The antibody Fv studied here covers one face of an acyl carrier protein from Actinomycetota. This surface takes in the end of an early helix, the long loop after it, the start of the next helix and a valine-rich patch further along the chain, and it mixes hydrophobic side chains with acidic ones and exposed backbone. All structures and changes in binding described below are predictions of a computational model, and none has been observed experimentally.

The target sequence is: MSEEIQQQLRTFIVEEIFGDSGMEVPADMPLLSGFLDSFGLMQLLNFIEDTYDVAIANREVVDENFASLGAVAAFVGRKLAGKE

The starting Fv is: VH: EVQLVESGAEVKKPGASVKVSCKASGYTFTYYFMHWVRQAPGQRLEWMGWIIPEVGGTKYSQKFQDRVTITRDTSASTAYMELSSLRSEDTAIYYCARSGELTLESILEGSSLYIAYWGQGTLVTVSS VL: QSALTQPASVSGSPGQSITISCTGTSSDDVNIDGVSWFQQHPGKAPKLMLYDVSKRPSGVSSRFSGSKSGNTASLTISGLQAEDEADYYCSSIGKHYMWVFGGGTKLTVL

Folding the sequences together gives this model.
Amino acid sequence: MSEEIQQQLRTFIVEEIFGDSGMEVPADMPLLSGFLDSFGLMQLLNFIEDTYDVAIANREVVDENFASLGAVAAFVGRKLAGKE
Amino acid sequence: EVQLVESGAEVKKPGASVKVSCKASGYTFTYYFMHWVRQAPGQRLEWMGWIIPEVGGTKYSQKFQDRVTITRDTSASTAYMELSSLRSEDTAIYYCARSGELTLESILEGSSLYIAYWGQGTLVTVSS
Amino acid sequence: QSALTQPASVSGSPGQSITISCTGTSSDDVNIDGVSWFQQHPGKAPKLMLYDVSKRPSGVSSRFSGSKSGNTASLTISGLQAEDEADYYCSSIGKHYMWVFGGGTKLTVL
Repeated sequence: MSEEIQQQLRTFIVEEIFGDSGMEVPADMPLLSGFLDSFGLMQLLNFIEDTYDVAIANREVVDENFASLGAVAAFVGRKLAGKE
Repeated sequence: EVQLVESGAEVKKPGASVKVSCKASGYTFTYYFMHWVRQAPGQRLEWMGWIIPEVGGTKYSQKFQDRVTITRDTSASTAYMELSSLRSEDTAIYYCARSGELTLESILEGSSLYIAYWGQGTLVTVSS
Repeated sequence: QSALTQPASVSGSPGQSITISCTGTSSDDVNIDGVSWFQQHPGKAPKLMLYDVSKRPSGVSSRFSGSKSGNTASLTISGLQAEDEADYYCSSIGKHYMWVFGGGTKLTVL
């Protein structure tokens, strides 16, 4: 589940945000240190909310949850587990 | 202080390649895009592409994608731009440039990425 | 044919205000809310004057200000001085993190 979520997020970032299917995005790649701006972050949040049918509060948009691809995947996994 | 120091001027013949270096200091090299932008004499600025130094991922302008290669050496805090199959119209000053700082607060307030710091430029002259 | 259009030249007298426009074209994926402005003197690298339309980096005079209306961003220079004579470029990020520069505007101080 977490690895499947991570791959879906990677595909979205590479193909929709950066527009380059050849780019690597390792699980530990920093996202919030200078590579996503407000537009890129909004695209990512919208994708997560639509794809996984979860709501993301502004308070939850913090480094712990969004620092890297792996962190985002784990966060989404926690949101999905909490829906049960 | 952020500093970007480029390699010295180059003179090349048509058909050759050139590789320009950009040594960065005063910041964490892997945290920011590095861009390459050129300017032919008396002409406008042209964006060529960028690299994400942490992972080496690149994006190229459509005009240059068949001839430009942007790379980096993270242990040397240095980015490189190589342009192949040079023509006389490739005579230009080639700049490296770093993206500006963003904070999570500024991103949540709507800030966009931007280019902030520039190298001194490298003149590449292509003549027969 | 840039996605950002600037006038080729503008002029003003010392002490006056001038405005340079930067307009997104109709087919653009350019974010006008993210426009930056650069000043370039002959033989020098560009210098960032404004970003995010109106934000001024440290060390840039308050005589330089920015605004937008619709799909046009504007750079205004008040209290025009001789050293303001330079080329001015707007720039923004486009779709898929592709950058675009305007064609540049030559400012002459008469």

Residues are numbered sequentially along each chain. The prefixes H: and L: mark the binder's heavy and light chains, and unprefixed residues belong to the target. In the starting complex, CDR-H2 lies against F18, M23, M29 and F35, CDR-H3 runs past D37 and S38 to V61 and V62, and CDR-L3 meets E16 to G19 and D37. Each variant is compared with the parent sequence, meaning the best design up to that point.

H:L104F/H:S112G is predicted to bind far more weakly. In the parent sequence, H:L104 rests on L32, V61 and V62, while H:S112 only grazes D37. The variant has no reliable pose from which to read new contacts. A rigid phenyl ring may fit the hydrophobic patch poorly, or glycine may loosen CDR-H3, but the two effects cannot be separated.

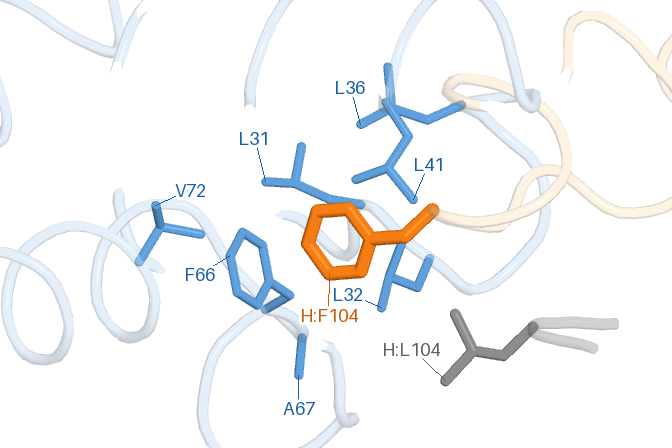
H:L104F, with the variant superimposed on the parent pose, near L32, L36, L41 and F66; old side chains are gray, new ones orange and target residues blue. Here and below, any dashes link polar atoms that lie close in one sampled model; only those that persist from model to model count as bonds in the text.

H:L104E/H:G110Y also brings a large predicted loss, and the model cannot place it with confidence. Glutamate puts a charge where leucine meets nonpolar side chains, and tyrosine adds bulk at a glycine whose backbone hydrogen-bonds to S38. Either could plausibly disrupt the interface.

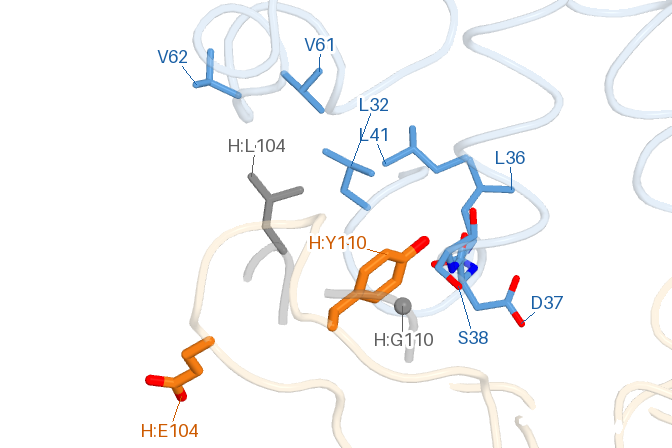
H:L104E/H:G110Y, with the variant superimposed on the parent pose, near L32, D37, S38, V61 and V62.

H:S112I underperforms severely in silico. The serine makes only marginal contact with D37, yet isoleucine leaves the complex without a dependable pose. The neighbours H:S111 and H:L113 bond to S38 and D37 through their backbones, so a bulky, β-branched side chain between them probably disturbs a closely fitted stretch of loop.

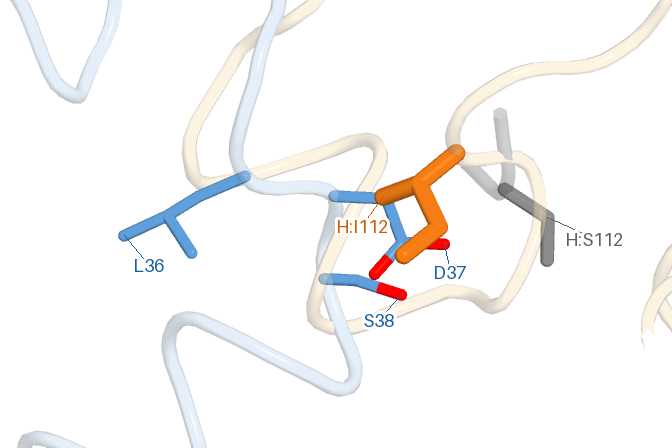
H:S112I, with the variant superimposed on the parent pose, beside L36, D37 and S38.

For H:S111M, the predicted effect is strongly negative. H:S111 makes backbone hydrogen bonds with S38, whereas the methionine variant settles into no convincing arrangement. Methionine offers the same backbone groups, which suggests that the small, polar serine side chain helps the loop to present them.

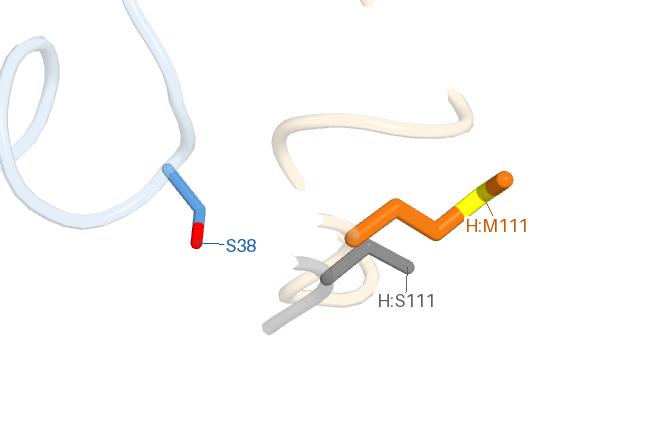
H:S111M and the target residue S38.

H:G56R/L:H96Y is predicted to bind more tightly, and it becomes the parent sequence. Neither glycine nor arginine at H:56 holds a steady contact with the target. At L:96, tyrosine keeps the packing on F18 and G19 but gives up histidine's contacts with E16, including a backbone hydrogen bond. Meanwhile H:V55 trades P26 for E24, and H:I52 loses M29. The larger ring may suit F18, and arginine may complement the acidic target from a distance, but neither substitution can be credited alone.

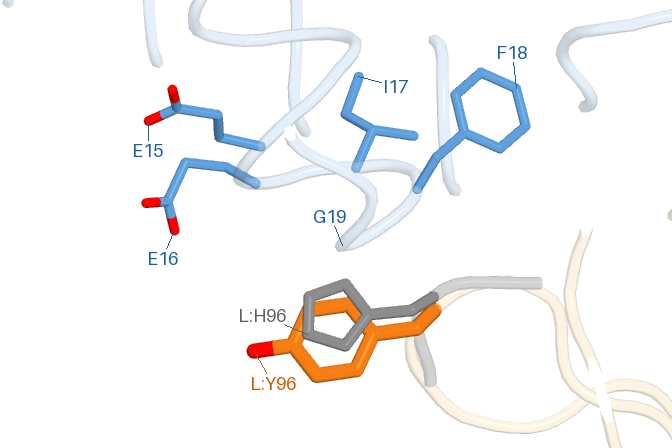
L:H96Y beside E15, E16, I17, F18 and G19.

H:L102Y is expected to hurt binding. Leucine packs against D37 alone, while tyrosine also reaches G34 and L36 and hydrogen-bonds to the L36 backbone. However, H:I107 loses its contact with D37. The ring may win its new interactions at the expense of the fit of the surrounding loop.

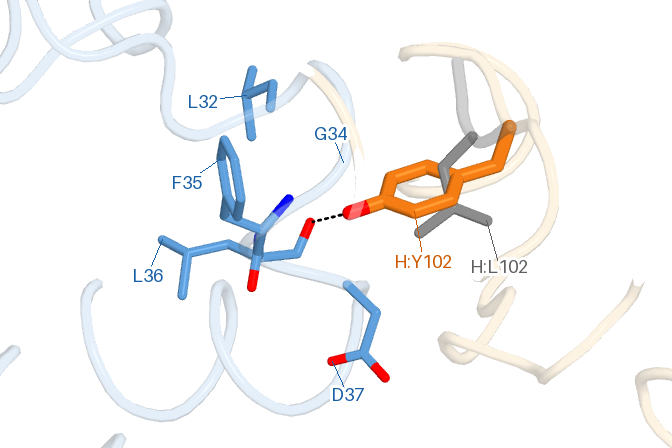
H:L102Y near G34, F35, L36 and D37.

L:Y97K gives a large predicted loss. The tyrosine packs on I17, F18 and D37 and forms hydrogen bonds with the D37 side chain and the backbones of D37 and G40. With lysine, the Fv adopts a different pose, in which the residue touches M42, forms a salt bridge with E49 and bonds to the I56 backbone. Although a positive charge might seem a natural partner for D37, it apparently cannot replace a ring and hydroxyl that bridge two parts of the site.

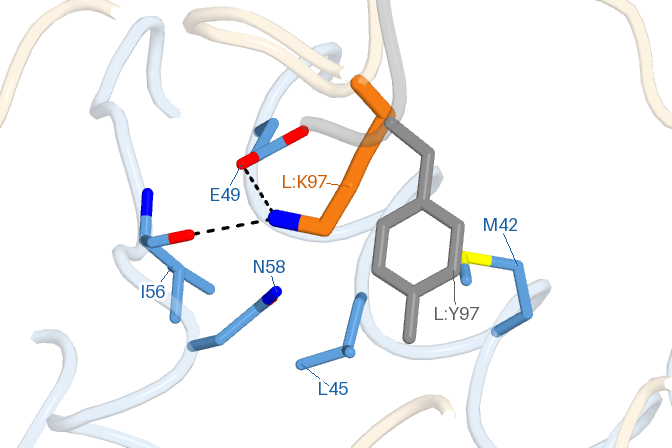
L:Y97K, with the old binder superimposed on the new pose, near M42, E49 and I56.

H:Y32F leaves predicted binding essentially unchanged and is not retained. Tyrosine brushes S33 and phenylalanine brushes F35, so the hydroxyl appears to contribute little at this peripheral CDR-H1 position.

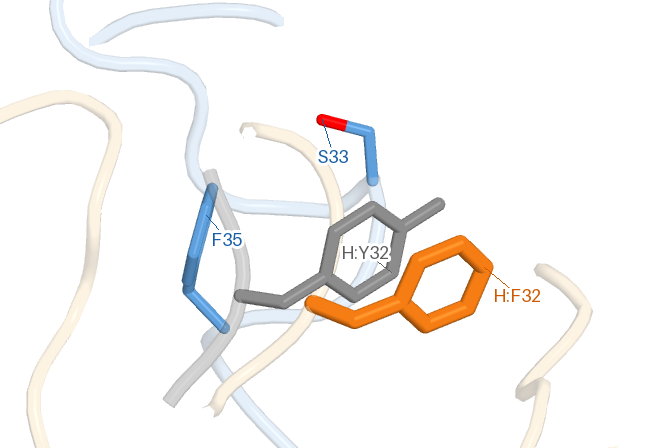
H:Y32F beside S33 and F35.

H:L102M/L:Y97N is predicted to bind much more weakly. It replaces both the leucine lying on D37 and the tyrosine spanning I17, F18, D37 and G40, and no credible pose results. Asparagine can form hydrogen bonds but lacks the reach and surface of the ring. Given the lysine result, removing L:Y97 is the likelier cause, although methionine may contribute.

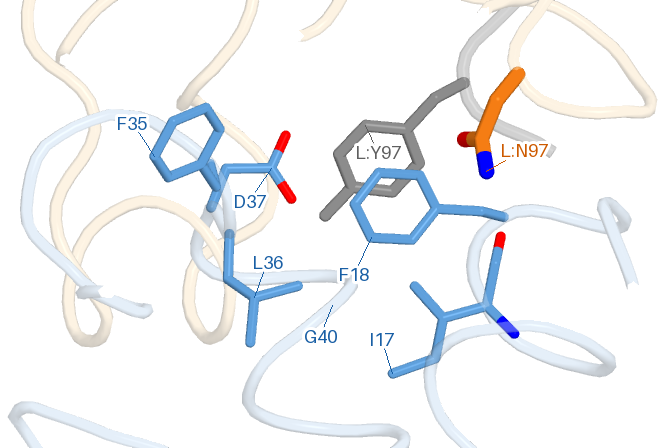
L:Y97N, with the variant superimposed on the parent pose, near I17, F18, D37 and G40.

H:F33Y outperforms the parent sequence in silico and is carried forward. Phenylalanine at this CDR-H1 position packs on F18 and F35. Tyrosine gives up F18, stays against F35 and adds a hydrogen bond to the F35 backbone. Because the residues differ only by a hydroxyl, that bond is the most likely source of the advantage.

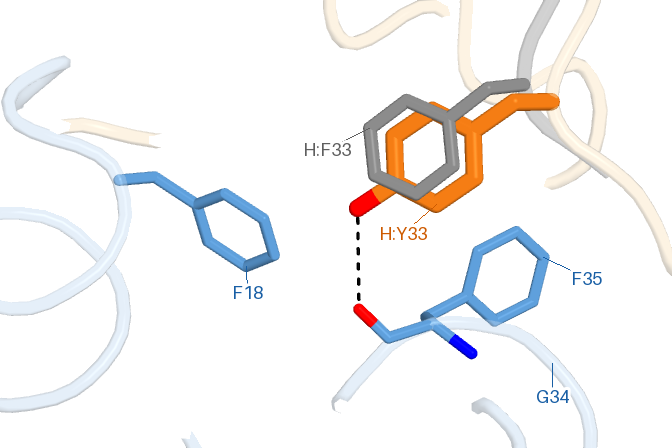
H:F33Y near F18, G34 and F35.

The predicted effect of H:Y33F/H:I52E is negative. Restoring phenylalanine recovers the F18 contact but removes the hydrogen bond to F35. At H:52, glutamate packs on F35 as isoleucine does, though a carboxylate is a less natural neighbour for a phenyl ring. The reversion undoes a known predicted gain and could explain the result by itself, so the cost of the glutamate remains uncertain.

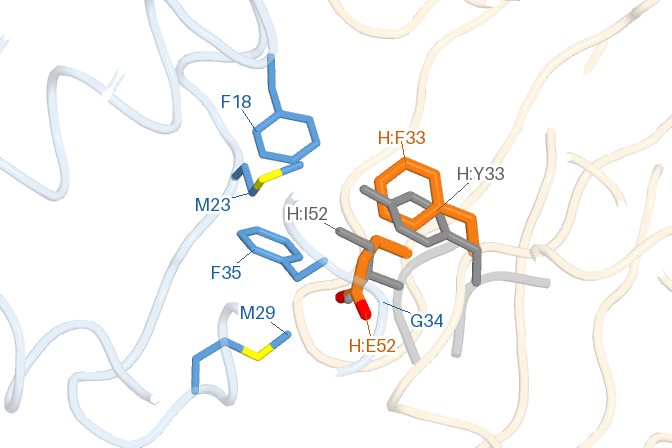
H:Y33F/H:I52E near F18, M23, M29 and F35.

L:M98K is neutral in silico, and the parent sequence stands. Despite lying next to L:Y97, neither methionine nor lysine engages the target consistently, and the added charge finds no partner there.

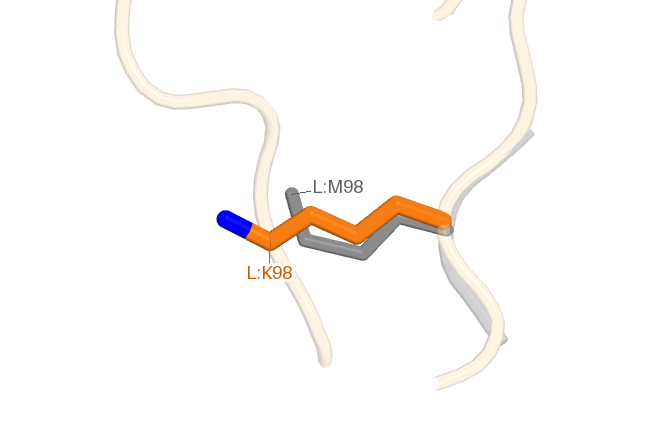
L:M98K, with no target residue close enough to be drawn.

H:S112A makes no appreciable difference to predicted binding and is set aside. Serine and alanine both make only glancing contact with D37 and S38. Taken with the isoleucine variant, this suggests that the position needs a small side chain but can do without the hydroxyl.

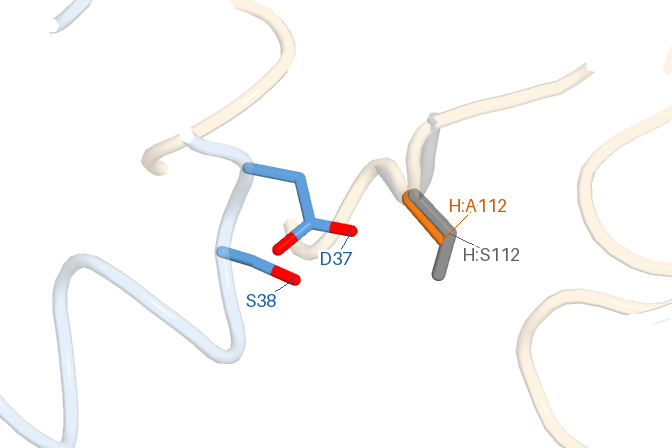
H:S112A beside D37 and S38.

H:Y32P/L:I93L is expected neither to help nor to hurt, and is not adopted. In this background, H:32 has no persistent target contact as either tyrosine or proline, while isoleucine and leucine at L:93 both just skim D37. Their places at the margin of the interface probably explain the tolerance.

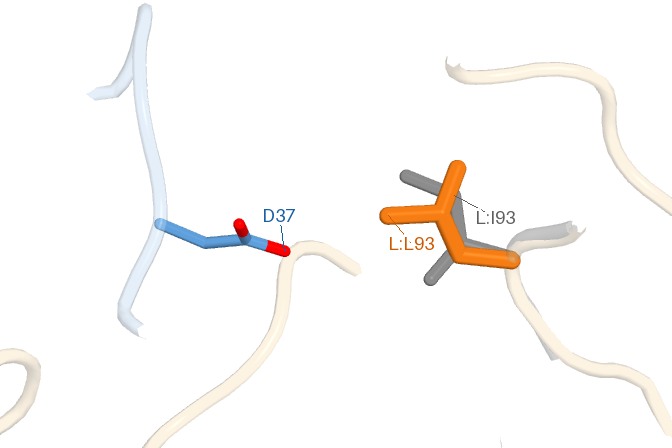
L:I93L and the target residue D37.

H:Y33L produces a large predicted loss. Both the packing on F35 and the hydrogen bond to its backbone disappear, and the pose shifts until leucine lies loosely near M42. The contacts of H:V55 with E24, H:K59 with the G19 backbone and H:L104 with D63 go as well. Since phenylalanine supports the original pose, the aromatic ring seems to seat the binder, with the hydroxyl as a refinement.

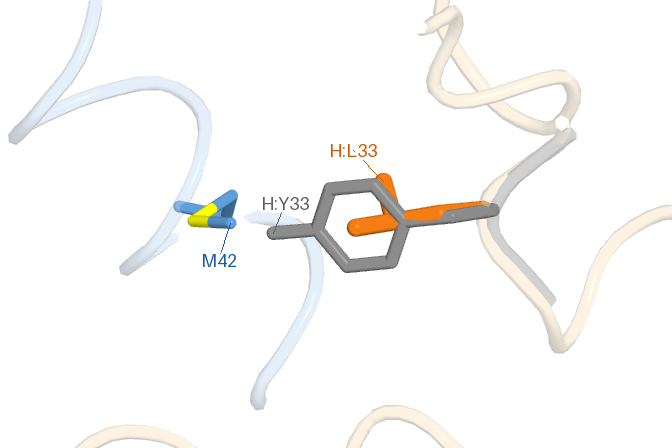
H:Y33L, with the old binder superimposed on the new pose, near M42.

H:G100A yields a predicted gain and enters the parent sequence. Glycine, near the base of CDR-H3, has no stable contact with the target, and alanine only lightly touches G34. So slight a contact hardly explains the result. Alanine restricts the backbone more than glycine does and may favor the bound shape of the loop.

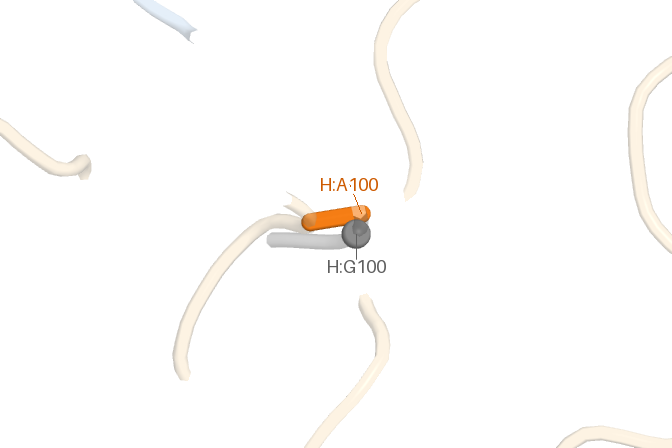
H:G100A, with no target residue close enough to be drawn.

H:L104Y underperforms in silico and is not kept. Leucine here packs on V61, V62 and D63. Tyrosine preserves these contacts, adds L32 and hydrogen-bonds to D63 and the F66 backbone, so the contacts alone do not account for the loss. Accommodating the ring may strain the loop, or the new bonds may not repay the cost of stripping water from their partners.

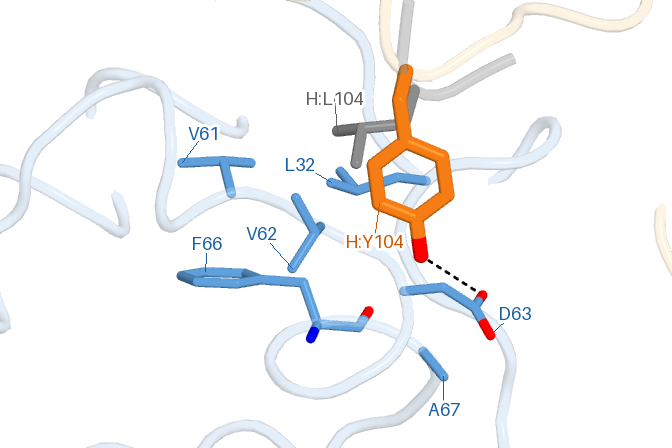
H:L104Y near L32, V61, V62, D63 and F66.

The best design overall carries H:F33Y/H:G56R/H:G100A/L:H96Y. It has a confidently modelled interface and is predicted to bind far more tightly than the starting Fv.

Its sequence is: VH: EVQLVESGAEVKKPGASVKVSCKASGYTFTYYYMHWVRQAPGQRLEWMGWIIPEVRGTKYSQKFQDRVTITRDTSASTAYMELSSLRSEDTAIYYCARSAELTLESILEGSSLYIAYWGQGTLVTVSS VL: QSALTQPASVSGSPGQSITISCTGTSSDDVNIDGVSWFQQHPGKAPKLMLYDVSKRPSGVSSRFSGSKSGNTASLTISGLQAEDEADYYCSSIGKYYMWVFGGGTKLTVL

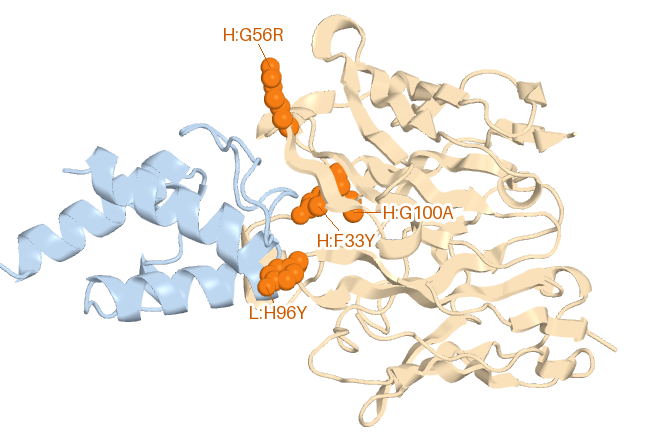
The whole final complex, with the target in pale blue, the binder in pale orange and the side chains that differ from the start as orange spheres.

On this target, the predictions favor two aromatic anchors that also form hydrogen bonds: tyrosine at H:33, against F35 and its backbone, and tyrosine at L:97, linking I17 and F18 to D37 and G40. Around D37 and S38, they favor a compact CDR-H3 that binds through its backbone, with serine at H:111, serine or alanine at H:112 and, on weaker evidence, glycine at H:110. Leucine remains the preferred residue at H:102, against D37, and at H:104, against V61 and V62, while alanine is preferred to glycine at H:100. L:Y96, on F18 and G19, and H:R56 are supported only as a pair. H:W50, H:V55, H:K59, H:I107 and H:L113 also carry the modelled interface, although no variant probes them.

The predictions argue against replacing either anchor with a non-aromatic residue, placing bulky side chains at H:111 or H:112, and introducing tyrosine at H:102 or H:104, even where it adds hydrogen bonds. The peripheral positions H:32, L:93 and L:98 tolerate the substitutions tried but offer no predicted gain.